Mutations in a minibinder designed against FtsN

The target is the cell division protein FtsN from Enterobacterales.

Target sequence: MQPKPQETAKAKPAEKASSQRWMVQCGSFKGTDQAESVRAGLAFEGFESRITTGGGWNRVVIGPYKDRASADSTLKRLRSSGHSSCIPLSVGG

Starting binder sequence: EEEDFDDSDIDELLRMIVKLLRKFKSIIEEKDLPHIIRKAKVREIKRRFRRIFRKLASKTKDPKIIKLLKKHGKKVEKKFDKVISQ

Modelled complex:
């Protein structure tokens, strides 16, 4: 997880530090059909997701989230809806 | 009126589904809503859902994906019908 920042009476951490976004990945597939099926299933459970392609893989992702806690909350909801294969990702530029 | 667009059209329809289901959840969780009003709101949600679903199904040519969409759609409609039949 991210290391703990300083405790000097700050109002809020630098959650807008552009390279500290979080995503939830709910699968990575060679076939676009498989990825689209997962994306449709997530939509029917109320989760907005998208498919990103790279390296011959189609990844189903939800987000972005400003911090890990928000991604973890979504993972909890996903598991309750039967989507237990989702994992958190830290994405950055 | 309608061109057969790529994933961008399907993507928009899926987003509409997500927004509609979020509205459904909000209606269900509203504690001060009279049951008659709740039923009417959910009937309208169901009508819009069916329209969006038909468009989504018409843009998908793969019979395996159509089968999965129908399965998901049936589960969602059962949730609507449960509220309407109270």
């Amino acid at each position: 997880m991210q290391p703990k920042p300083q405790e000097t009476a700050k109002a809020k951490p630098a959650e807008k530090a552009s390279s500290q976004r979080w995503m939830v990945q709910c699968g990575s597939f060679k076939g676009t059909d498989q990825a689209e099926s997962v994306r449709a299933g997530l939509a029917f459970e109320g989760f907005e997701s998208r498919i990103t392609t790279g390296g011959g893989w189609n990844r189903v992702v939800i987000g972005p989230y400003k911090d890990r806690a928000s991604a973890d909350s979504t993972l909890k909801r996903l598991r309750s809806s039967g989507h237990s294969s989702c994992i958190p990702l830290s994405v950055g530029g | 009126e309608e061109e057969d667009f790529d994933d961008s059209d399907i993507d928009e329809l899926l987003r509409m589904i997500v927004k509609l289901l979020r509205k459904f959840k909000s209606i269900i969780e509203e504690k001060d809503l009279p049951h008659i009003i709740r039923k009417a709101k959910v009937r309208e949600i169901k009508r819009r859902f069916r329209r969006i679903f038909r468009k989504l199904a018409s843009k998908t040519k793969d019979p395996k994906i159509i089968k999965l969409l129908k399965k998901h759609g049936k589960k969602v409609e059962k949730k609507f019908d449960k509220v309407i039949s109270q």

All structures and effects on binding described here come from computation, and none has been measured.

The first variant has lysine in place of Leu14, a residue in the binder's first helix that rests against target Ala40 and Ala43. It is predicted to bind more weakly, and the starting design remains the parent sequence. The model cannot place the variant reliably, probably because two alanines offer a buried charge no partner.

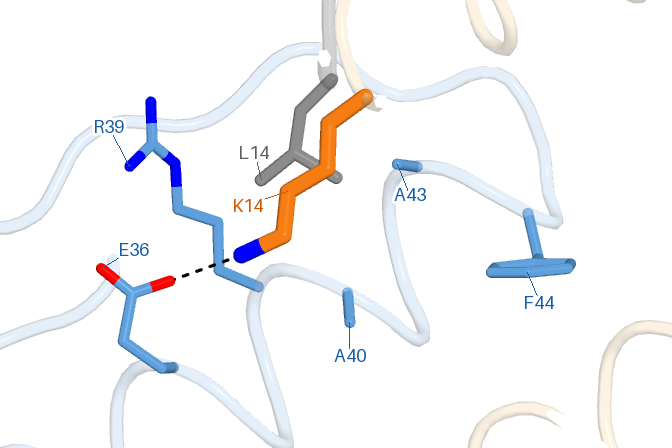
Lysine in place of Leu14 near target Ala40, Ala43 and Phe44, with the old side chain gray, the new one orange and target residues blue. Throughout, dashed lines are the polar contacts of just the one model drawn; a bond that most other predictions lack is treated as absent in the text.

Asparagine in place of Asp62 alters a binder loop whose negative charge lies near target Asp33. Computed binding goes up, and this variant becomes the parent sequence. Asn62 forms a hydrogen bond with Asp33, so a neutral amide of similar size appears to turn repulsion into attraction.

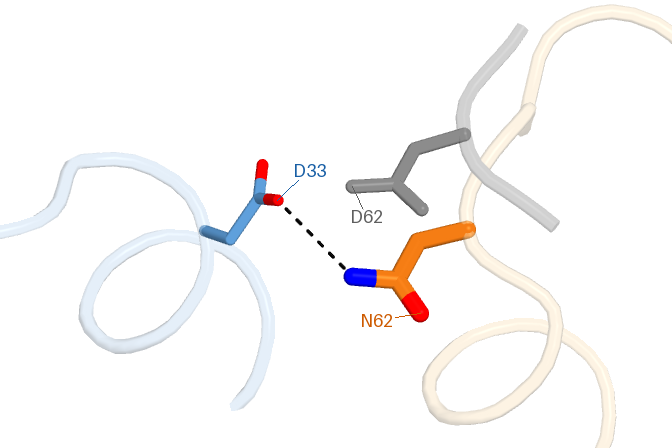
Asparagine in place of Asp62, beside target Asp33.

Methionine in place of Val18 changes a first-helix residue that meets target Ala43 and the loop of Gly46, Phe47 and Glu48. The variant is predicted to bind far worse and is dropped. No dependable complex emerges, which suggests that the longer side chain lacks room.

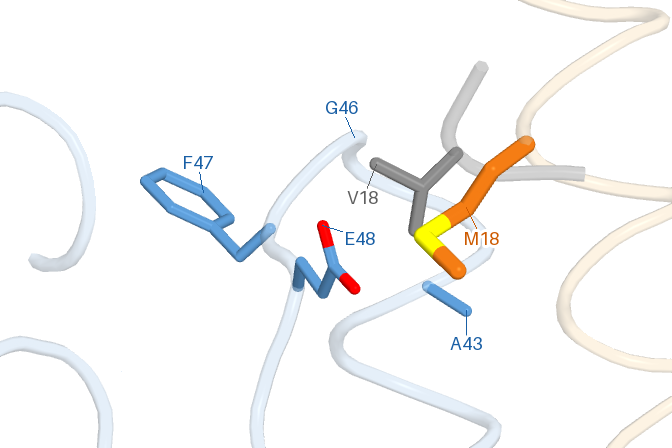
Methionine in place of Val18, with target Ala43, Gly46, Phe47 and Glu48.

One turn further along, binder Leu21 touches target Phe44 and Gly46. With phenylalanine in place of Leu21, computed binding goes down, and the parent sequence stays. The ring reaches the same residues, so the contacts do not explain the loss, although its rigid bulk may fit poorly.

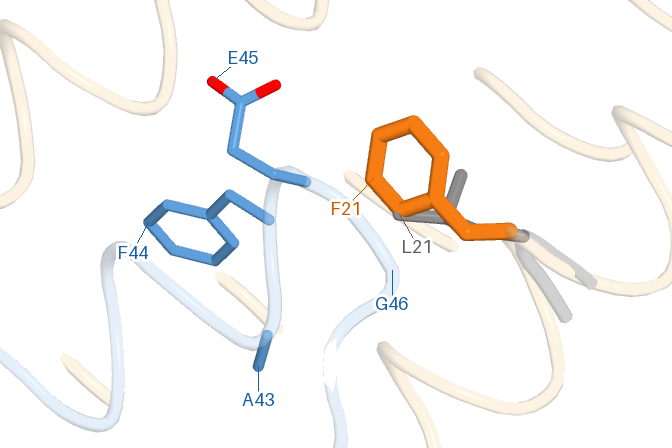
Phenylalanine in place of Leu21, near target Phe44 and Gly46.

The next variant combines valine in place of Arg22, serine in place of Lys25 and phenylalanine in place of Leu69. In the parent sequence, Arg22 grazes target Gly46 and Glu48, Lys25 lies near the similarly charged target Arg77, and Leu69 in the third helix meets target Phe44. Computed binding is essentially unchanged, and none is kept. Val22 only brushes Gly46, Ser25 has no lasting target contact, and Phe69 reaches Ala40 as well as Phe44. The effects may be small or may cancel.

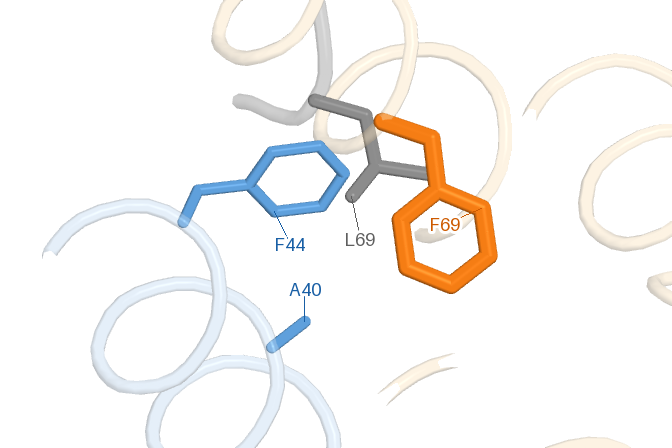
Phenylalanine in place of Leu69, with target Ala40 and Phe44.

Tyrosine in place of Arg15 replaces a first-helix side chain lying against target Glu48. The variant is predicted to bind about as well and is not retained. Tyrosine keeps the contact, suggesting that a positive charge is dispensable here.

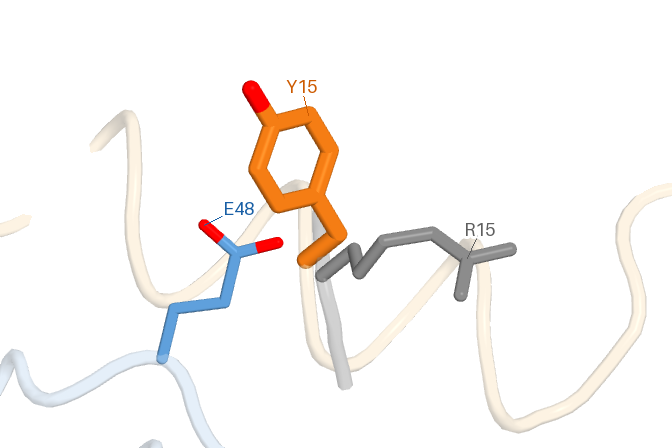
Tyrosine in place of Arg15, beside target Glu48.

Threonine in place of Ile27 affects a first-helix position with no regular target contact. Computed binding holds level, and the parent sequence stays. Threonine also sits clear of the target, which probably explains the indifference.

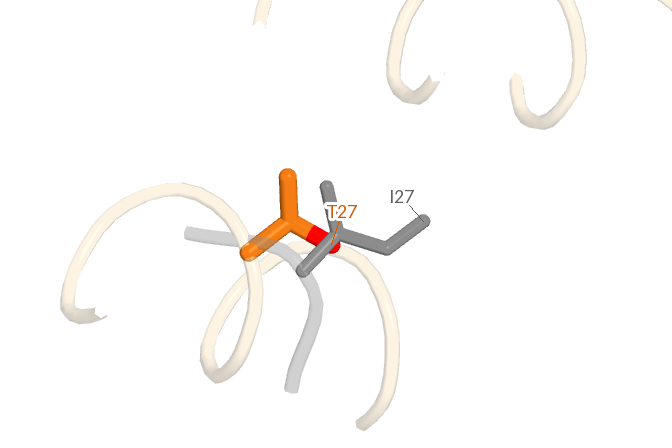
Threonine in place of Ile27, with no target residue near enough to draw.

Another variant carries tryptophan in place of Asp11, lysine in place of Leu14 and arginine in place of Ile17. Binder Asp11 forms a salt bridge with target Arg39, Leu14 covers Arg39, Ala40 and Ala43, and Ile17 touches Phe44. Computed binding goes down sharply, and the set is discarded. The modelled arrangement is too uncertain to assign contacts. Lys14 was already unfavorable alone, and a second charge facing nonpolar surface may add to the cost, but the shares cannot be separated.

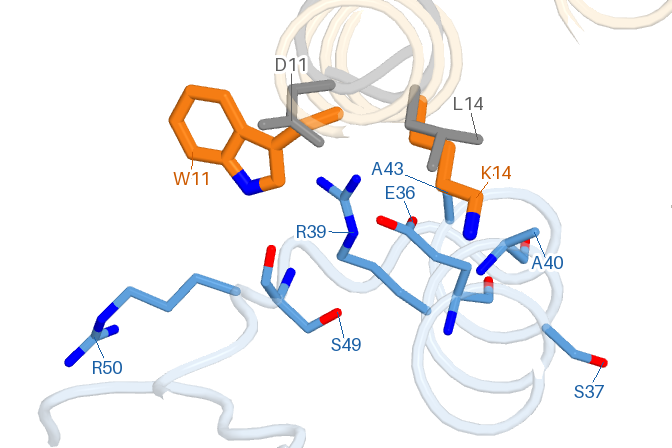
Lysine in place of Leu14 and tryptophan in place of Asp11, overlaid on the parent's pose near target Arg39, Ala40 and Ala43.

Methionine in place of Ile17 is paired with valine in place of Lys75. Binder Ile17 touches target Phe44, while Lys75 in the third helix only skims target Glu45. Predicted binding is much the same, so neither is adopted. Met17 reaches Ala43 as well as Phe44, and Val75 loses touch with the target. Methionine plausibly preserves the nonpolar character of position 17.

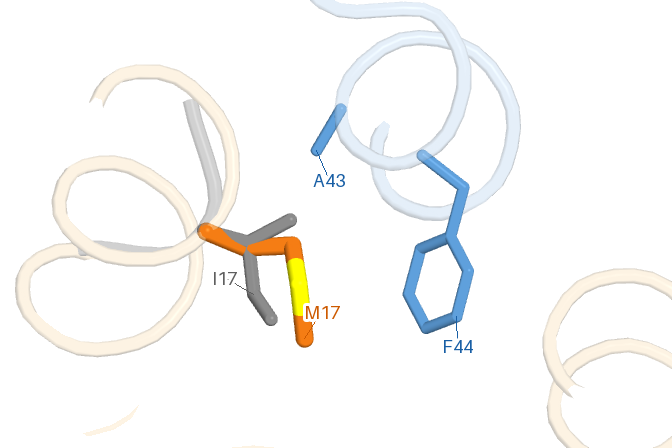
Methionine in place of Ile17, with target Ala43 and Phe44.

Threonine in place of Phe53 shrinks a second-helix residue that contacts target Phe44. This variant is predicted to bind more tightly and becomes the parent sequence. Thr53 still touches Phe44, while binder Leu56 loses that contact and His72 loses target Gly41. Binder Asn62 now lies against target Asp33 and bonds to its backbone instead, and binder Arg15 approaches the positive target Arg39. These shifts give no clear explanation, though removing a large ring may let the helices settle better around Phe44.

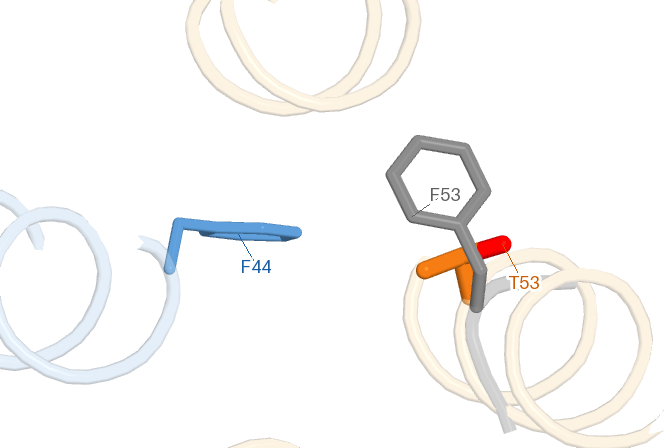
Threonine in place of Phe53, beside target Phe44.

In the third helix, binder His72 also borders target Phe44. Lysine in place of His72 makes computed binding go up, and the mutation is carried forward. Lys72 keeps the Phe44 contact and adds a salt bridge to target Glu45. It likely suits this spot because its hydrocarbon stem can lie along the ring while its charged tip reaches the acid.

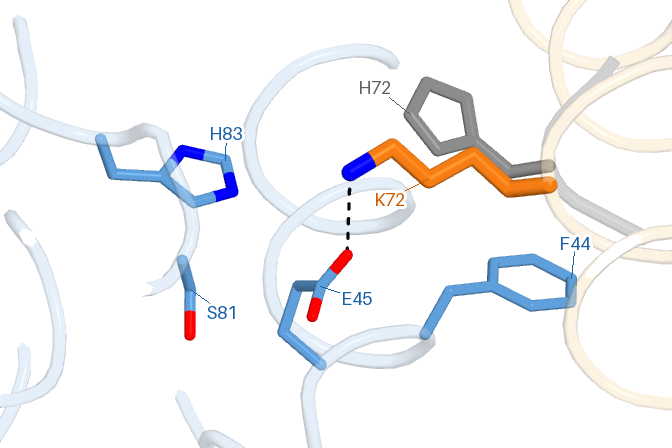
Lysine in place of His72, near target Phe44 and Glu45.

Phenylalanine in place of Arg15, tryptophan in place of Ile17 and phenylalanine in place of Asn62 are introduced together. At this stage, binder Arg15 pairs with target Glu48 near Arg39, Ile17 meets Ala43 and Phe44, and Asn62 hydrogen bonds to Glu36 and the Asp33 backbone. The variant is predicted to bind much more weakly and is set aside. It has no credible docked position. Since position 15 tolerated tyrosine, crowding at 17 or lost hydrogen bonds at 62 seem likelier causes, but neither is isolated.

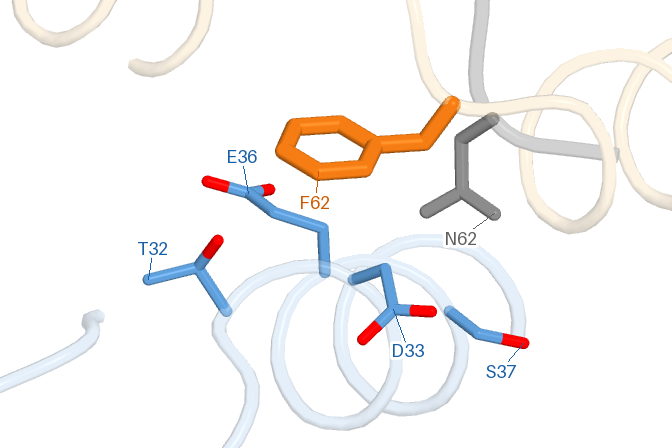
Phenylalanine in place of Asn62, near target Asp33 and Glu36.

The following variant has isoleucine in place of Asp11 and isoleucine in place of Leu68. Binder Asp11 forms a salt bridge with target Arg39, and Leu68 in the third helix covers target Ala40, Gly41 and Phe44. It is predicted to bind better, and both mutations enter the parent sequence. Ile11 touches Arg39 without the salt bridge, and Ile68 keeps leucine's partners. Binder Leu21, Leu56 and Lys64 gain contacts with target Gly46, Phe44 and Asp33, respectively. Binder Arg15 moves away from Arg39, and Arg22 loses a hydrogen bond to the Gly46 backbone. Closer overall packing may be responsible, but neither mutation can be credited alone.

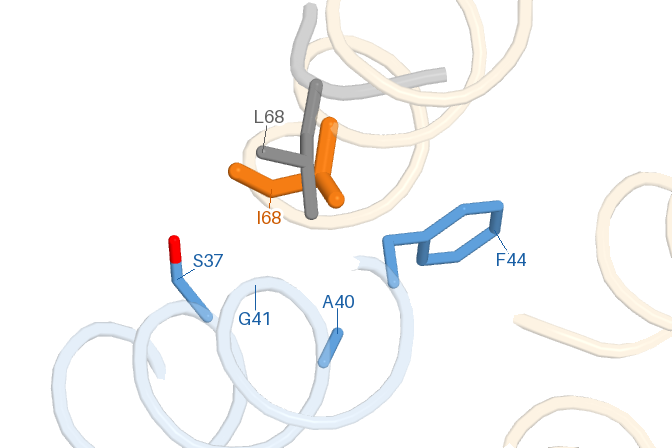
Isoleucine in place of Leu68, with target Ala40, Gly41 and Phe44.

Alanine in place of Val18 comes with threonine in place of Ile27 and arginine in place of Lys70. Of these binder residues, only Val18 consistently meets the target, at Ala43, Gly46 and Glu48. Computed binding goes down by a large margin, and the parent sequence stands. Ala18 touches Ala43, Gly46 and Phe47, while Thr27 and Arg70 stay off the interface. Binder Arg22 gains bonds to target Gly46 and Glu48, but Leu21 loses Gly46 and Thr53 loses Phe44. Underfilling at position 18 is a plausible cause, as Thr27 alone was neutral, though Arg70 may contribute.

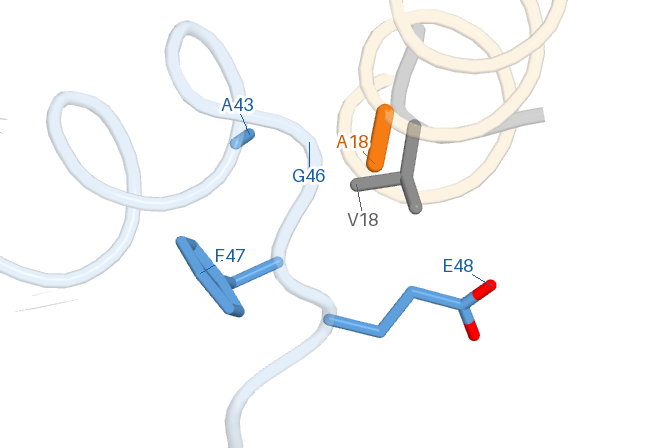
Alanine in place of Val18, with target Ala43, Gly46, Phe47 and Glu48.

Lysine in place of Arg15 exchanges the binder's salt-bridge partner for target Glu48. Computed binding scarcely moves, and arginine stays. Lysine preserves both the contact and the bridge. With the tyrosine result, this points to a permissive position.

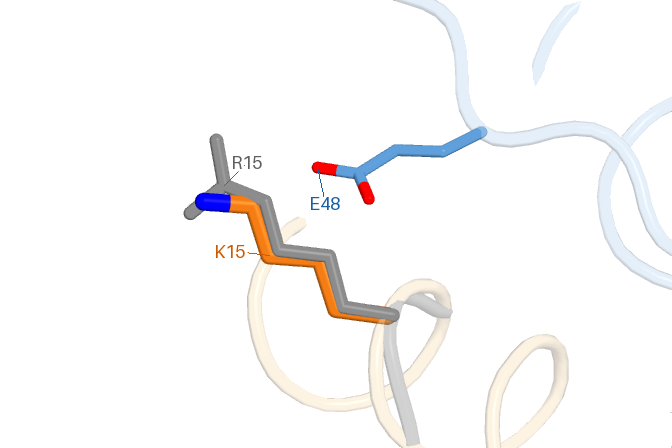
Lysine in place of Arg15, beside target Glu48.

Alanine in place of Val18 is next combined with methionine in place of Lys64. Binder Val18 meets target Ala43, Gly46 and Glu48, and Lys64 in the third helix lies along target Asp33, Gln34 and Ser37. The variant is predicted to bind worse and is not kept. Met64 retains lysine's partners, but Ala18 loses Glu48. Binder Arg22 again bonds to Gly46 and Glu48, while Leu21 leaves Gly46 and both Thr53 and Leu56 leave Phe44. The recurring pattern suggests that alanine is too small, although it is never tested alone.

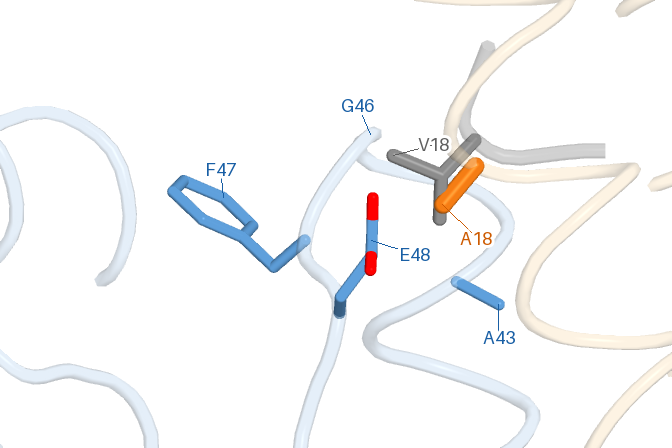
Alanine in place of Val18, near target Ala43 and Gly46.

Serine in place of Ile11 puts a small polar group where the binder touches target Arg39. Predicted binding is about equal, so isoleucine remains. Ser11 hydrogen bonds to Arg39, and binder Ile65 loses contact with target Ala40. Position 11 apparently accepts either polar or nonpolar contact.

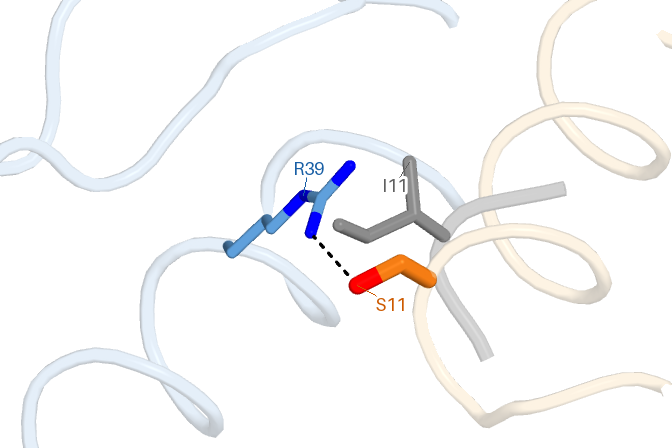
Serine in place of Ile11, beside target Arg39.

A further variant has glycine in place of Glu2, methionine in place of Leu21 and alanine in place of Ser85. Binder Leu21 touches target Phe44 and Gly46, whereas the other two lie near the chain ends, off the interface. Computed binding goes up, and all three are kept. Met21 contacts only Phe44, and Gly2 and Ala85 remain out of contact. Binder Ile17 gains target Ala43 and Arg22 bonds to the Gly46 backbone, while Leu56 loses Phe44 and Ile65 loses Ala40. Flexible methionine may fit where rigid phenylalanine fared poorly, but its contribution is not isolated.

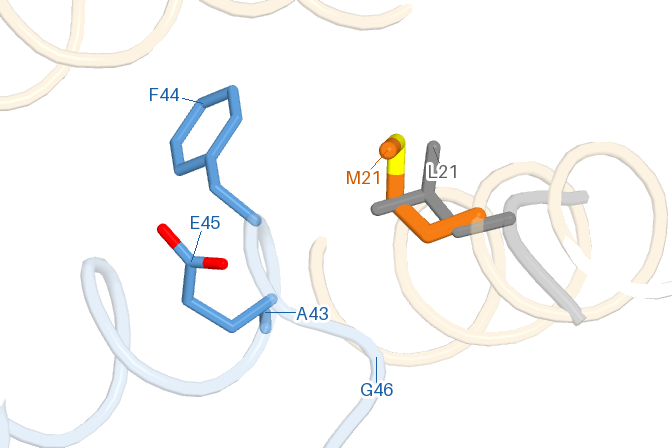
Methionine in place of Leu21, near target Phe44 and Gly46.

This variant is the best overall, with a confidently modelled interface, and is predicted to bind far more tightly than the starting design. It carries Gly2, Ile11, Met21, Thr53, Asn62, Ile68, Lys72 and Ala85.

Final binder sequence: EGEDFDDSDIIELLRMIVKLMRKFKSIIEEKDLPHIIRKAKVREIKRRFRRITRKLASKTKNPKIIKILKKKGKKVEKKFDKVIAQ

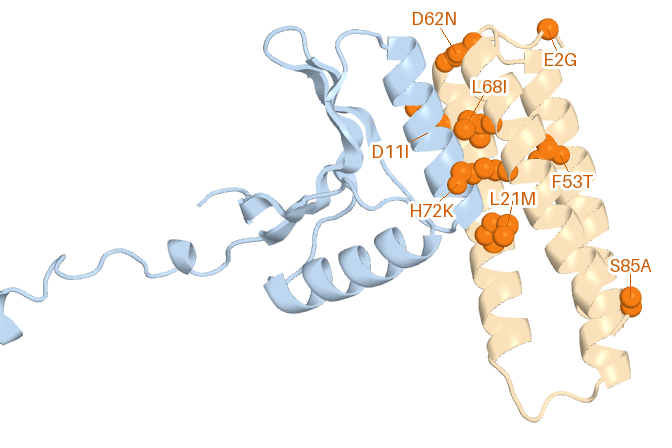
The final complex, with the target pale blue, the binder pale orange and side chains that differ from the start as orange spheres.

The predictions favor a binder that surrounds target Phe44 with mostly nonpolar side chains, here Ile17, Met21, Phe49, Thr53, Ile68 and Leu69. More bulk is not necessarily useful, since threonine outperforms phenylalanine at 53 and phenylalanine is unfavorable at 21. Target Ala40, Ala43 and the loop beginning at Gly46 appear to need closely fitted aliphatic residues, with leucine at binder position 14 and valine at 18. Around this core, the predictions favor a neutral hydrogen-bonding residue at 62 near target Asp33 and Glu36, and lysine at 72 to span target Phe44 and Glu45. Binder positions 11 and 15 are more forgiving. The features to avoid are a positive charge at 14, a longer or probably a smaller side chain at 18, and an acid facing target Asp33.